Q: The target is a cation efflux protein cytoplasmic domain-containing protein from Microbacterium: MSGSASKHDLDLIMDAVLGCSDVEKLISLKTFQIADDELLVAVKIALPAEKTVRDVADVIGEIDGQIRKTVPAARAIYIQPDIYRPSLDPEPSTDVFVLKSED

The starting nanobody, numbered sequentially, is: EVQLVESGGGVVQPGGSLRLSCAASGFSISGTLMYWYRQAAGIERELIASIGPAKYTKYVDSVKGRFTISRDNSENTMYLQMNSLRAEDTGLYYCAAWFYAIDSDQGSKDYWGQGTLVTVSS

A model of the two together, with the target as the first chain:
């Protein structure tokens, strides 16, 4: 197993994804170095709920293009659209409790 | 422990300026995505600005040209410079951070500050 992308490449990928139209948040990012100049990039992003399938397809194409442009080694790119709904949970925010419980 | 602390809020007249700070501890903001959100009374928390680890910045239309997000990695602090403030800018301002963790879902979660109050009134 070759490990993840360099810090520099990770920073460029994060900027490229968030800079694309309609991307509200980066939900998850996973990278895997397949070969010396070949990187797999898997990203999950939040989009507004009212986007059409055409809009989503256009955003995915934009994200794919921007990642390849800024990190040429990113040859295998997988993009999962989603709707970010943290407030649908009726419980209080667990982000604070998760941070404290990790100790 | 991971902690974000906002400061710099206060009462200001319309047309005035404020600079908010978000000081991080327990992690380095280098390599993170950082955000400013605001919440007015009776309204859901809204994203107003975001900053990536490289060159990316993004603003909602209502603050574009008036607010500037920035970061100083050596001080481990993000800033929001707010100029030409209006009454509708009144609210609680929260900073948030997302940082990457290899093969970990915990690194995909947002960390939040407590908020700092901005009141724009004459």
């Amino acid at each position: 197993m070759s490990g993840s992308a360099s810090k520099h490449d990770l920073d460029l990928i994060m900027d490229a994804v968030l800079g694309c139209s309609d991307v509200e948040k980066l939900i998850s990012l996973k990278t895997f170095q397949i070969a010396d100049d070949e990187l797999l990039v898997a990203v999950k992003i939040a989009l507004p709920a009212e986007k059409t399938v055409r809009d989503v397809a256009d955003v995915i194409g934009e994200i794919d293009g921007q990642i390849r442009k800024t990190v040429p080694a990113a040859r295998a790119i997988y993009i999962q659209p989603d709707i970010y709904r943290p407030s649908l949970d009726p419980e209080p925010s667990t982000d604070v409790f998760v941070l404290k419980s990790e100790d | 422990e991971v902690q974000l602390v906002e400061s710099g809020g206060g009462v200001v007249q319309p047309g005035g300026s404020l600079r908010l700070s978000c000081a991080a501890s327990g992690f380095s903001i280098s390599g993170t995505l950082m955000y400013w959100y605001r919440q007015a009374a009776g309204i859901e928390r809204e994203l107003i600005a975001s900053i990536g680890p490289a060159k990316y910045t993004k603003y909602v239309d209502s603050v574009k040209g008036r607010f500037t997000i920035s970061r100083d990695n050596s001080e481990n602090t993000m800033y929001l410079q707010m100029n030409s403030l209006r009454a509708e800018d009144t609210g609680l301002y929260y900073c948030a951070a997302w940082f990457y963790a290899i093969d970990s879902d915990q690194g995909s979660k947002d960390y939040w500050g407590q908020g700092t109050l901005v009141t724009v009134s004459s």

A: However plausible, the structures and binding effects that follow are predicted, not measured.

Q: What do p.Ala54Ser in the binder's CDR2 and p.Tyr100Trp in CDR3 do?

A: Computed binding goes down, so the start remains the working design. Ala54 rests against target Asp15 and hydrogen-bonds to it through the backbone, while Tyr100 meets target Leu10 and Leu29. Tryptophan may be too bulky there, but the variant has no reliable pose to show it.

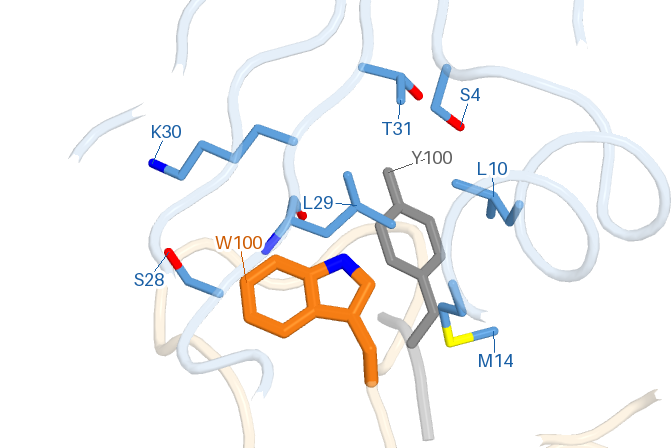
The p.Tyr100Trp change (old side chain gray, new orange), with target residues including Leu10, Met14 and Leu29 in blue. Only one of the repeated predictions is pictured each time, with dashes for its possible hydrogen bonds; the text follows the consensus of the predictions, so the two can differ.

Q: And p.Tyr111Pro, in CDR3?

A: Computed binding holds about level, and the change is dropped. Neither residue keeps a lasting contact with the target, although the binder shifts and brings its Trp98 against target Met14.

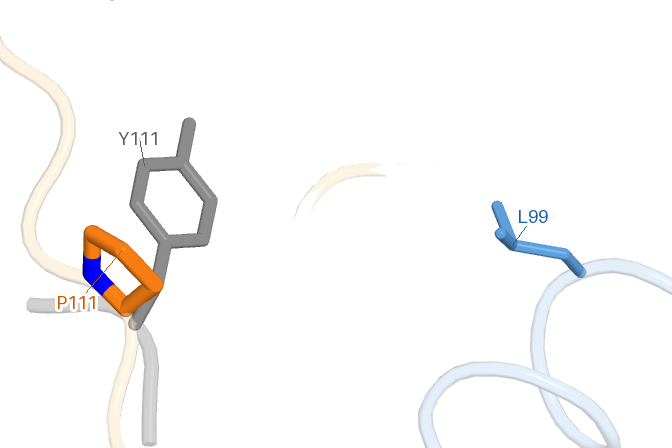
The p.Tyr111Pro change, with target Leu99.

Q: What about p.Leu33Gln in CDR1 with p.Gln106Phe in CDR3?

A: Computed binding goes down. Leu33 lies against target Met14 and Leu26, a greasy patch that probably suits a polar amide poorly, whereas Gln106 has no regular partner. The new pose is uncertain, and neither change is kept.

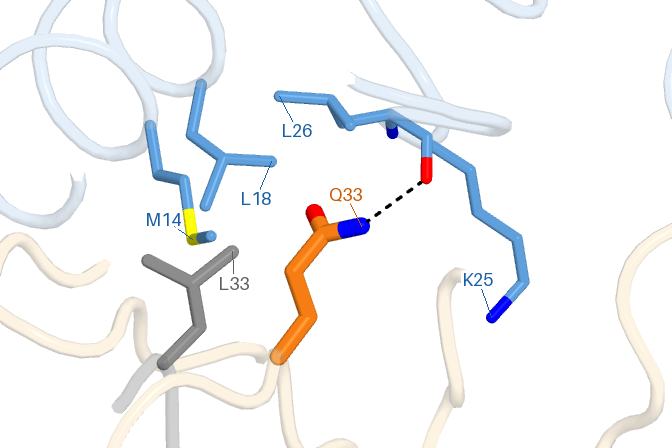
The p.Leu33Gln change, with target Met14, Leu18 and Leu26.

Q: Suppose p.Leu33Tyr comes with p.Gly52Arg in CDR2?

A: This pair also sends computed binding down. Gly52 only grazes target Asp15. Arginine could in principle pair with that acid, but it and the tyrosine may crowd the target helix. No dependable pose confirms this.

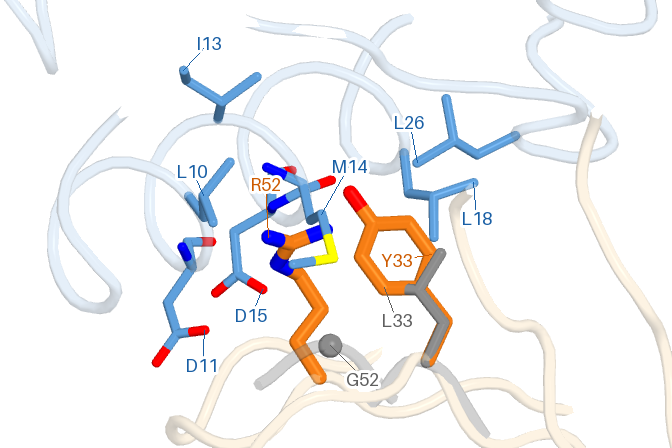
The p.Leu33Tyr and p.Gly52Arg changes laid onto the earlier pose, with target Met14, Asp15 and Leu26.

Q: How do p.Gly31Val and p.Tyr35Phe, both in CDR1, fare?

A: Computed binding goes down, and the binder cannot be placed confidently. Gly31 lightly brushes target Lys7, Asp11 and Met14, as Tyr35 does target Leu18, Lys25 and Leu26. Such faint contacts do not explain the loss.

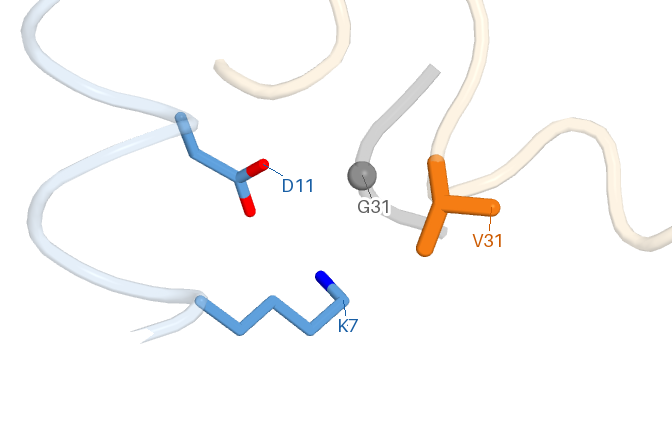
The p.Gly31Val change, with target Lys7 and Asp11.

Q: And p.Pro53Lys in CDR2 with p.Ile102Leu in CDR3?

A: Computed binding goes down. Pro53 sits against target Asp11 and Met14, and Ile102 against target Ser4. Losing proline's compact, rigid ring may unsettle the loop, though the new contacts are unclear and either change could be responsible.

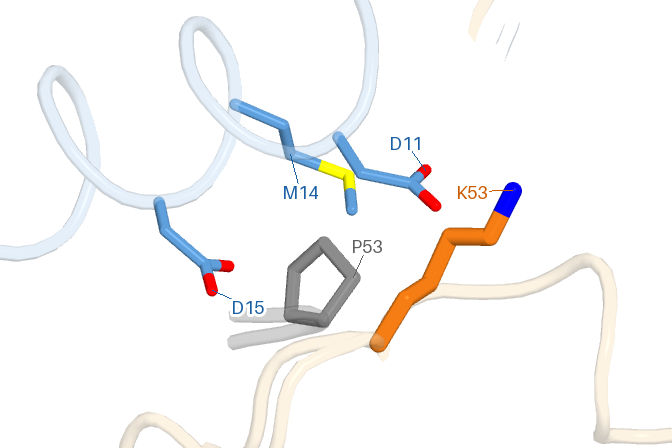
The p.Pro53Lys change, with target Asp11, Met14 and Asp15.

Q: What comes of p.Tyr35Leu with p.Gly52Ile?

A: Down goes computed binding, with no trustworthy pose. Both original residues touch the target only lightly. As with arginine, a side chain at binder position 52 may lack room beside target Asp15.

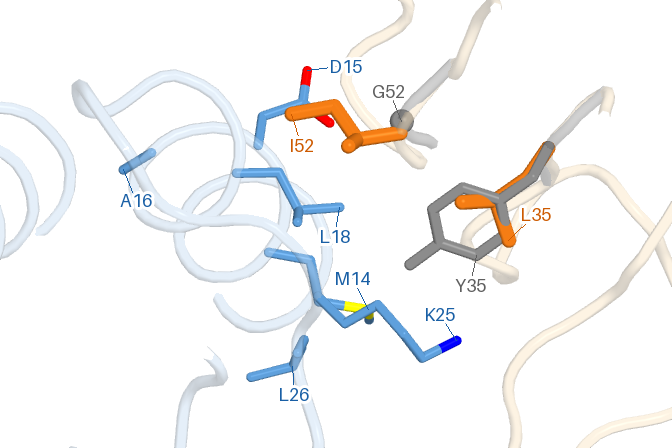
The p.Tyr35Leu and p.Gly52Ile changes laid onto the earlier pose, with target Asp15, Leu18 and Lys25.

Q: Does p.Ser108Thr in CDR3 matter?

A: Computed binding is essentially unchanged, so the start is still the working design. The pose moves, but threonine, like serine, only skims target Ile27.

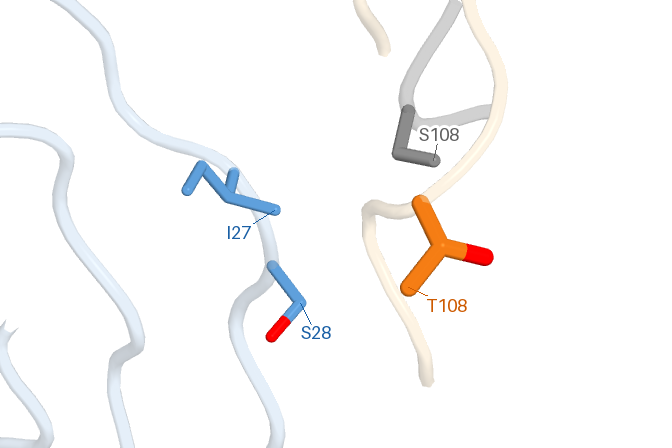
The p.Ser108Thr change, with target Ile27 and Ser28.

Q: What does p.Tyr56Ile in CDR2 do?

A: Computed binding goes up, and this becomes the working design. Tyrosine lies on target Asp15 and Gly19; isoleucine lies on Asp15 and Leu18 and keeps the backbone hydrogen bond to Asp15. Its branched hydrocarbon plausibly fits the leucine better. The binder also shifts, so that Lys58 bonds to the backbone of target Leu18 and Trp98 reaches target Met14.

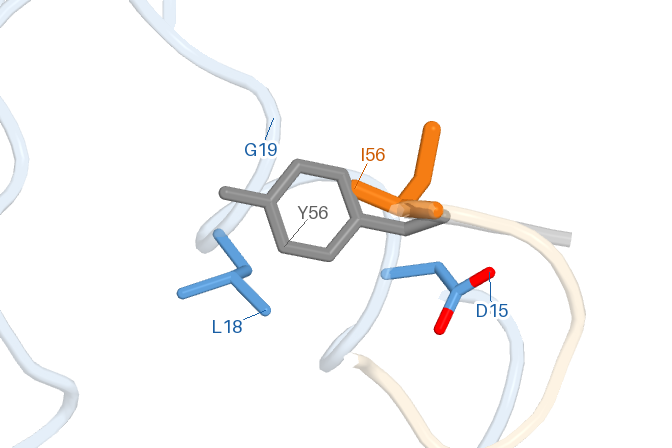
The p.Tyr56Ile change, with target Asp15, Leu18 and Gly19.

Q: On that design, what about p.Ser50Leu and p.Pro53Tyr in CDR2?

A: Computed binding goes down sharply, and both are discarded. Ser50 already touches target Leu18, and Pro53 target Asp11 and Met14, so larger side chains probably cannot fit against this helix. No credible pose emerges.

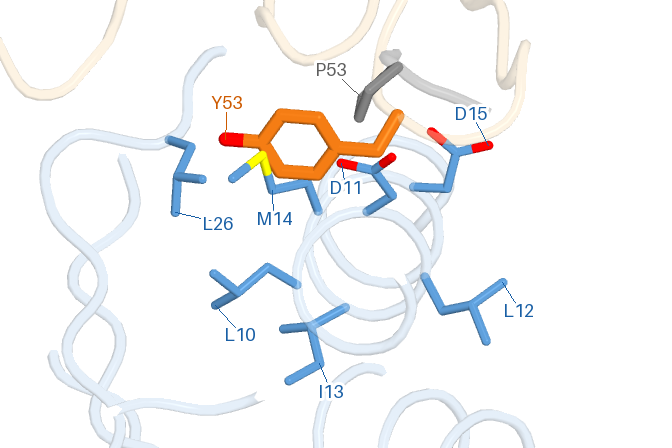
The p.Pro53Tyr change laid onto the earlier pose, with target Asp11, Met14 and Asp15.

Q: And p.Pro53Ile with p.Lys58Met, also in CDR2?

A: Again computed binding goes a long way down. Lys58 hydrogen-bonds to the target backbone at Leu18, Cys20 and Val23. Methionine has similar reach but no amine to donate those bonds. The proline's loss may contribute too, and the pose is unresolved.

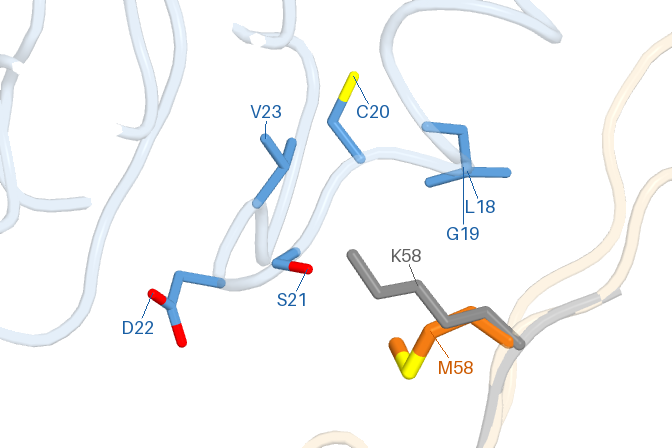
The p.Lys58Met change laid onto the earlier pose, with target Leu18, Cys20 and Val23.

Q: What if p.Ser50Gly accompanies p.Lys58Arg?

A: Computed binding goes down, so the working design stands. Gly50 hardly reaches target Leu18. Arg58 leans on that leucine but keeps only the bond to target Val23, perhaps because its flat tip fits the backbone less well. Binder Tyr35 trades target Lys25 for Leu18, Ile56 loses target Leu18, and Trp98 loses its bond to target Ile27.

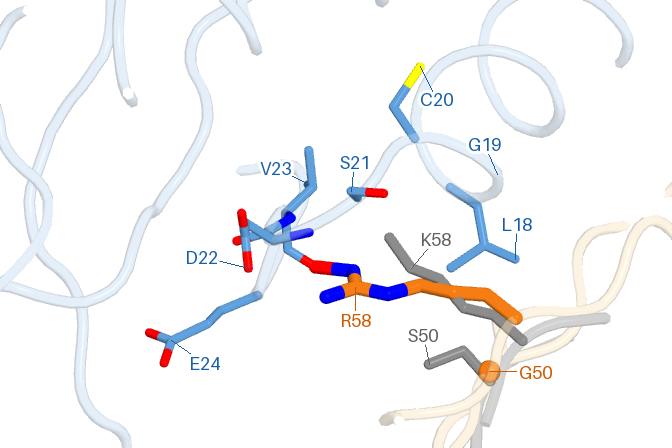
The p.Lys58Arg and p.Ser50Gly changes, with target Leu18, Cys20 and Val23.

Q: How about p.Trp98Ser and p.Tyr100Phe in CDR3?

A: Computed binding goes up, and both join the working design. Trp98 covers target Met14 and Leu26 through Leu29, bonding to the backbone of Leu26 and Ile27; Ser98 instead hydrogen-bonds to target Lys25. As the pose shifts, Phe100 keeps target Met14 and Leu29, leaves Leu10 and gains Leu26 and Ser28. The small serine may let the nonpolar ring settle where tryptophan was, but neither change can be credited alone.

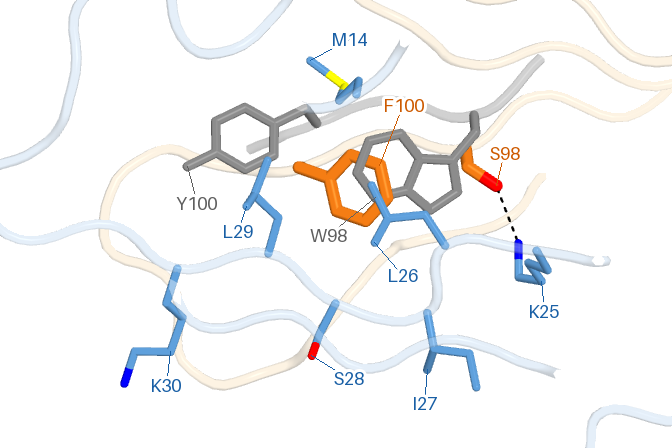
The p.Tyr100Phe and p.Trp98Ser changes, with target Met14, Lys25, Leu26 and Leu29.

Q: What follows from p.Ala54Lys in CDR2 with p.Lys109Arg in CDR3?

A: They take computed binding up and are carried forward. Lys54 preserves alanine's contacts with target Asp15 and adds target Asp11, while Arg109 touches target Phe97 less than lysine does. A positive charge beside two acids is a plausible benefit, though the changes are not tested separately.

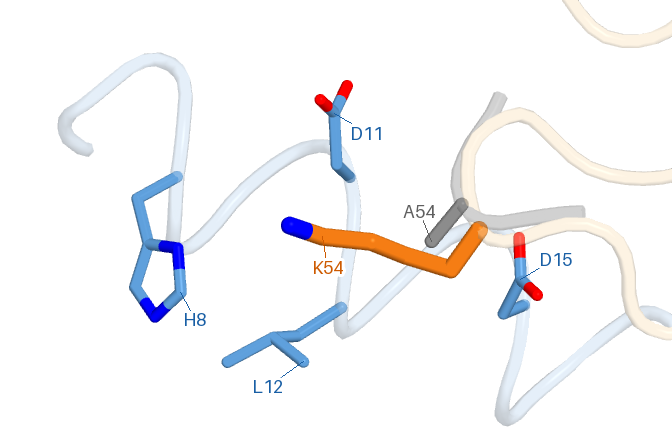
The p.Ala54Lys change, with target His8, Asp11 and Asp15.

Q: And p.Lys58Phe with p.Ser98Gln?

A: Computed binding goes down steeply, and neither is retained. Phenylalanine cannot make Lys58's hydrogen bonds to the target backbone, and glutamine may not reproduce Ser98's bond to target Lys25. The pose is too uncertain to tell.

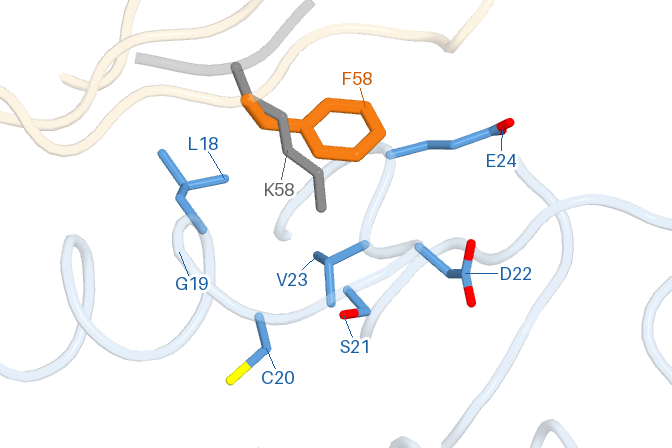
The p.Lys58Phe change, with target Leu18, Cys20 and Val23.

Q: What about p.Pro53Ala with p.Phe100Val?

A: Computed binding goes down. Ala53 keeps target Asp11 and gains a backbone bond to Asp15 but loses Met14, while Val100 loses target Leu29. In the shifted pose, binder Leu33 leaves target Met14, Tyr37 leaves target Pro86, and Tyr35 loses its bond to target Leu26. New contacts with target His8, Leu18 and Gly19 apparently do not make up for the thinner hydrophobic packing.

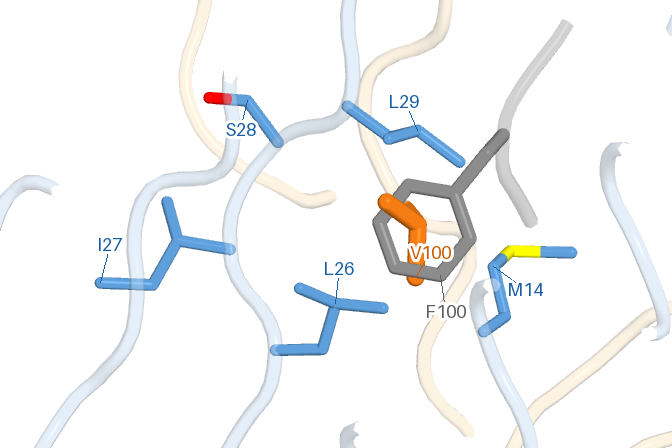
The p.Phe100Val change, with target Met14, Leu26, Ser28 and Leu29.

Q: Which design ranks highest overall?

A: The one carrying p.Ala54Lys, p.Tyr56Ile, p.Trp98Ser, p.Tyr100Phe and p.Lys109Arg. Its computed binding is far above the start's, and its interface is confidently predicted: EVQLVESGGGVVQPGGSLRLSCAASGFSISGTLMYWYRQAAGIERELIASIGPKKITKYVDSVKGRFTISRDNSENTMYLQMNSLRAEDTGLYYCAASFFAIDSDQGSRDYWGQGTLVTVSS

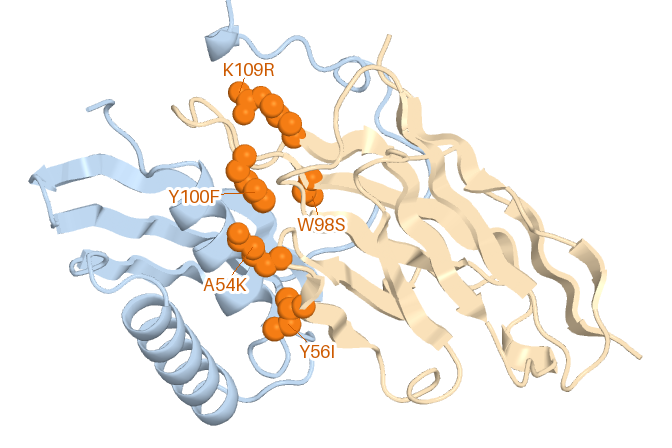
The whole final complex, with the target pale blue, the binder pale orange and side chains that differ from the start as orange spheres.

Q: What does this target want from a binder?

A: The predictions favor hydrophobic side chains over target Met14, Leu18, Leu26 and Leu29, supplied by binder Leu33, Ile56 and Phe100, with a small, polar Ser98 alongside. Against the target helix they favor compact Ser50, Gly52 and Pro53, backbone hydrogen bonds from binder positions 54 to 56 to target Asp15, and Lys54 near target Asp11. Binder Lys58 supplies an amine for the target backbone at the helix's end, and Asp110 forms a salt bridge with target Lys25. Framework Tyr37, Arg45 and Trp112 gather on target Pro86, though none of these is varied.

The predictions disfavor bulk at binder positions 50, 52 and 53, polar replacements for Leu33, tryptophan or valine at 100, and every tested replacement of Lys58. Each of these warnings rests on paired changes, so the blame on any single residue remains an inference.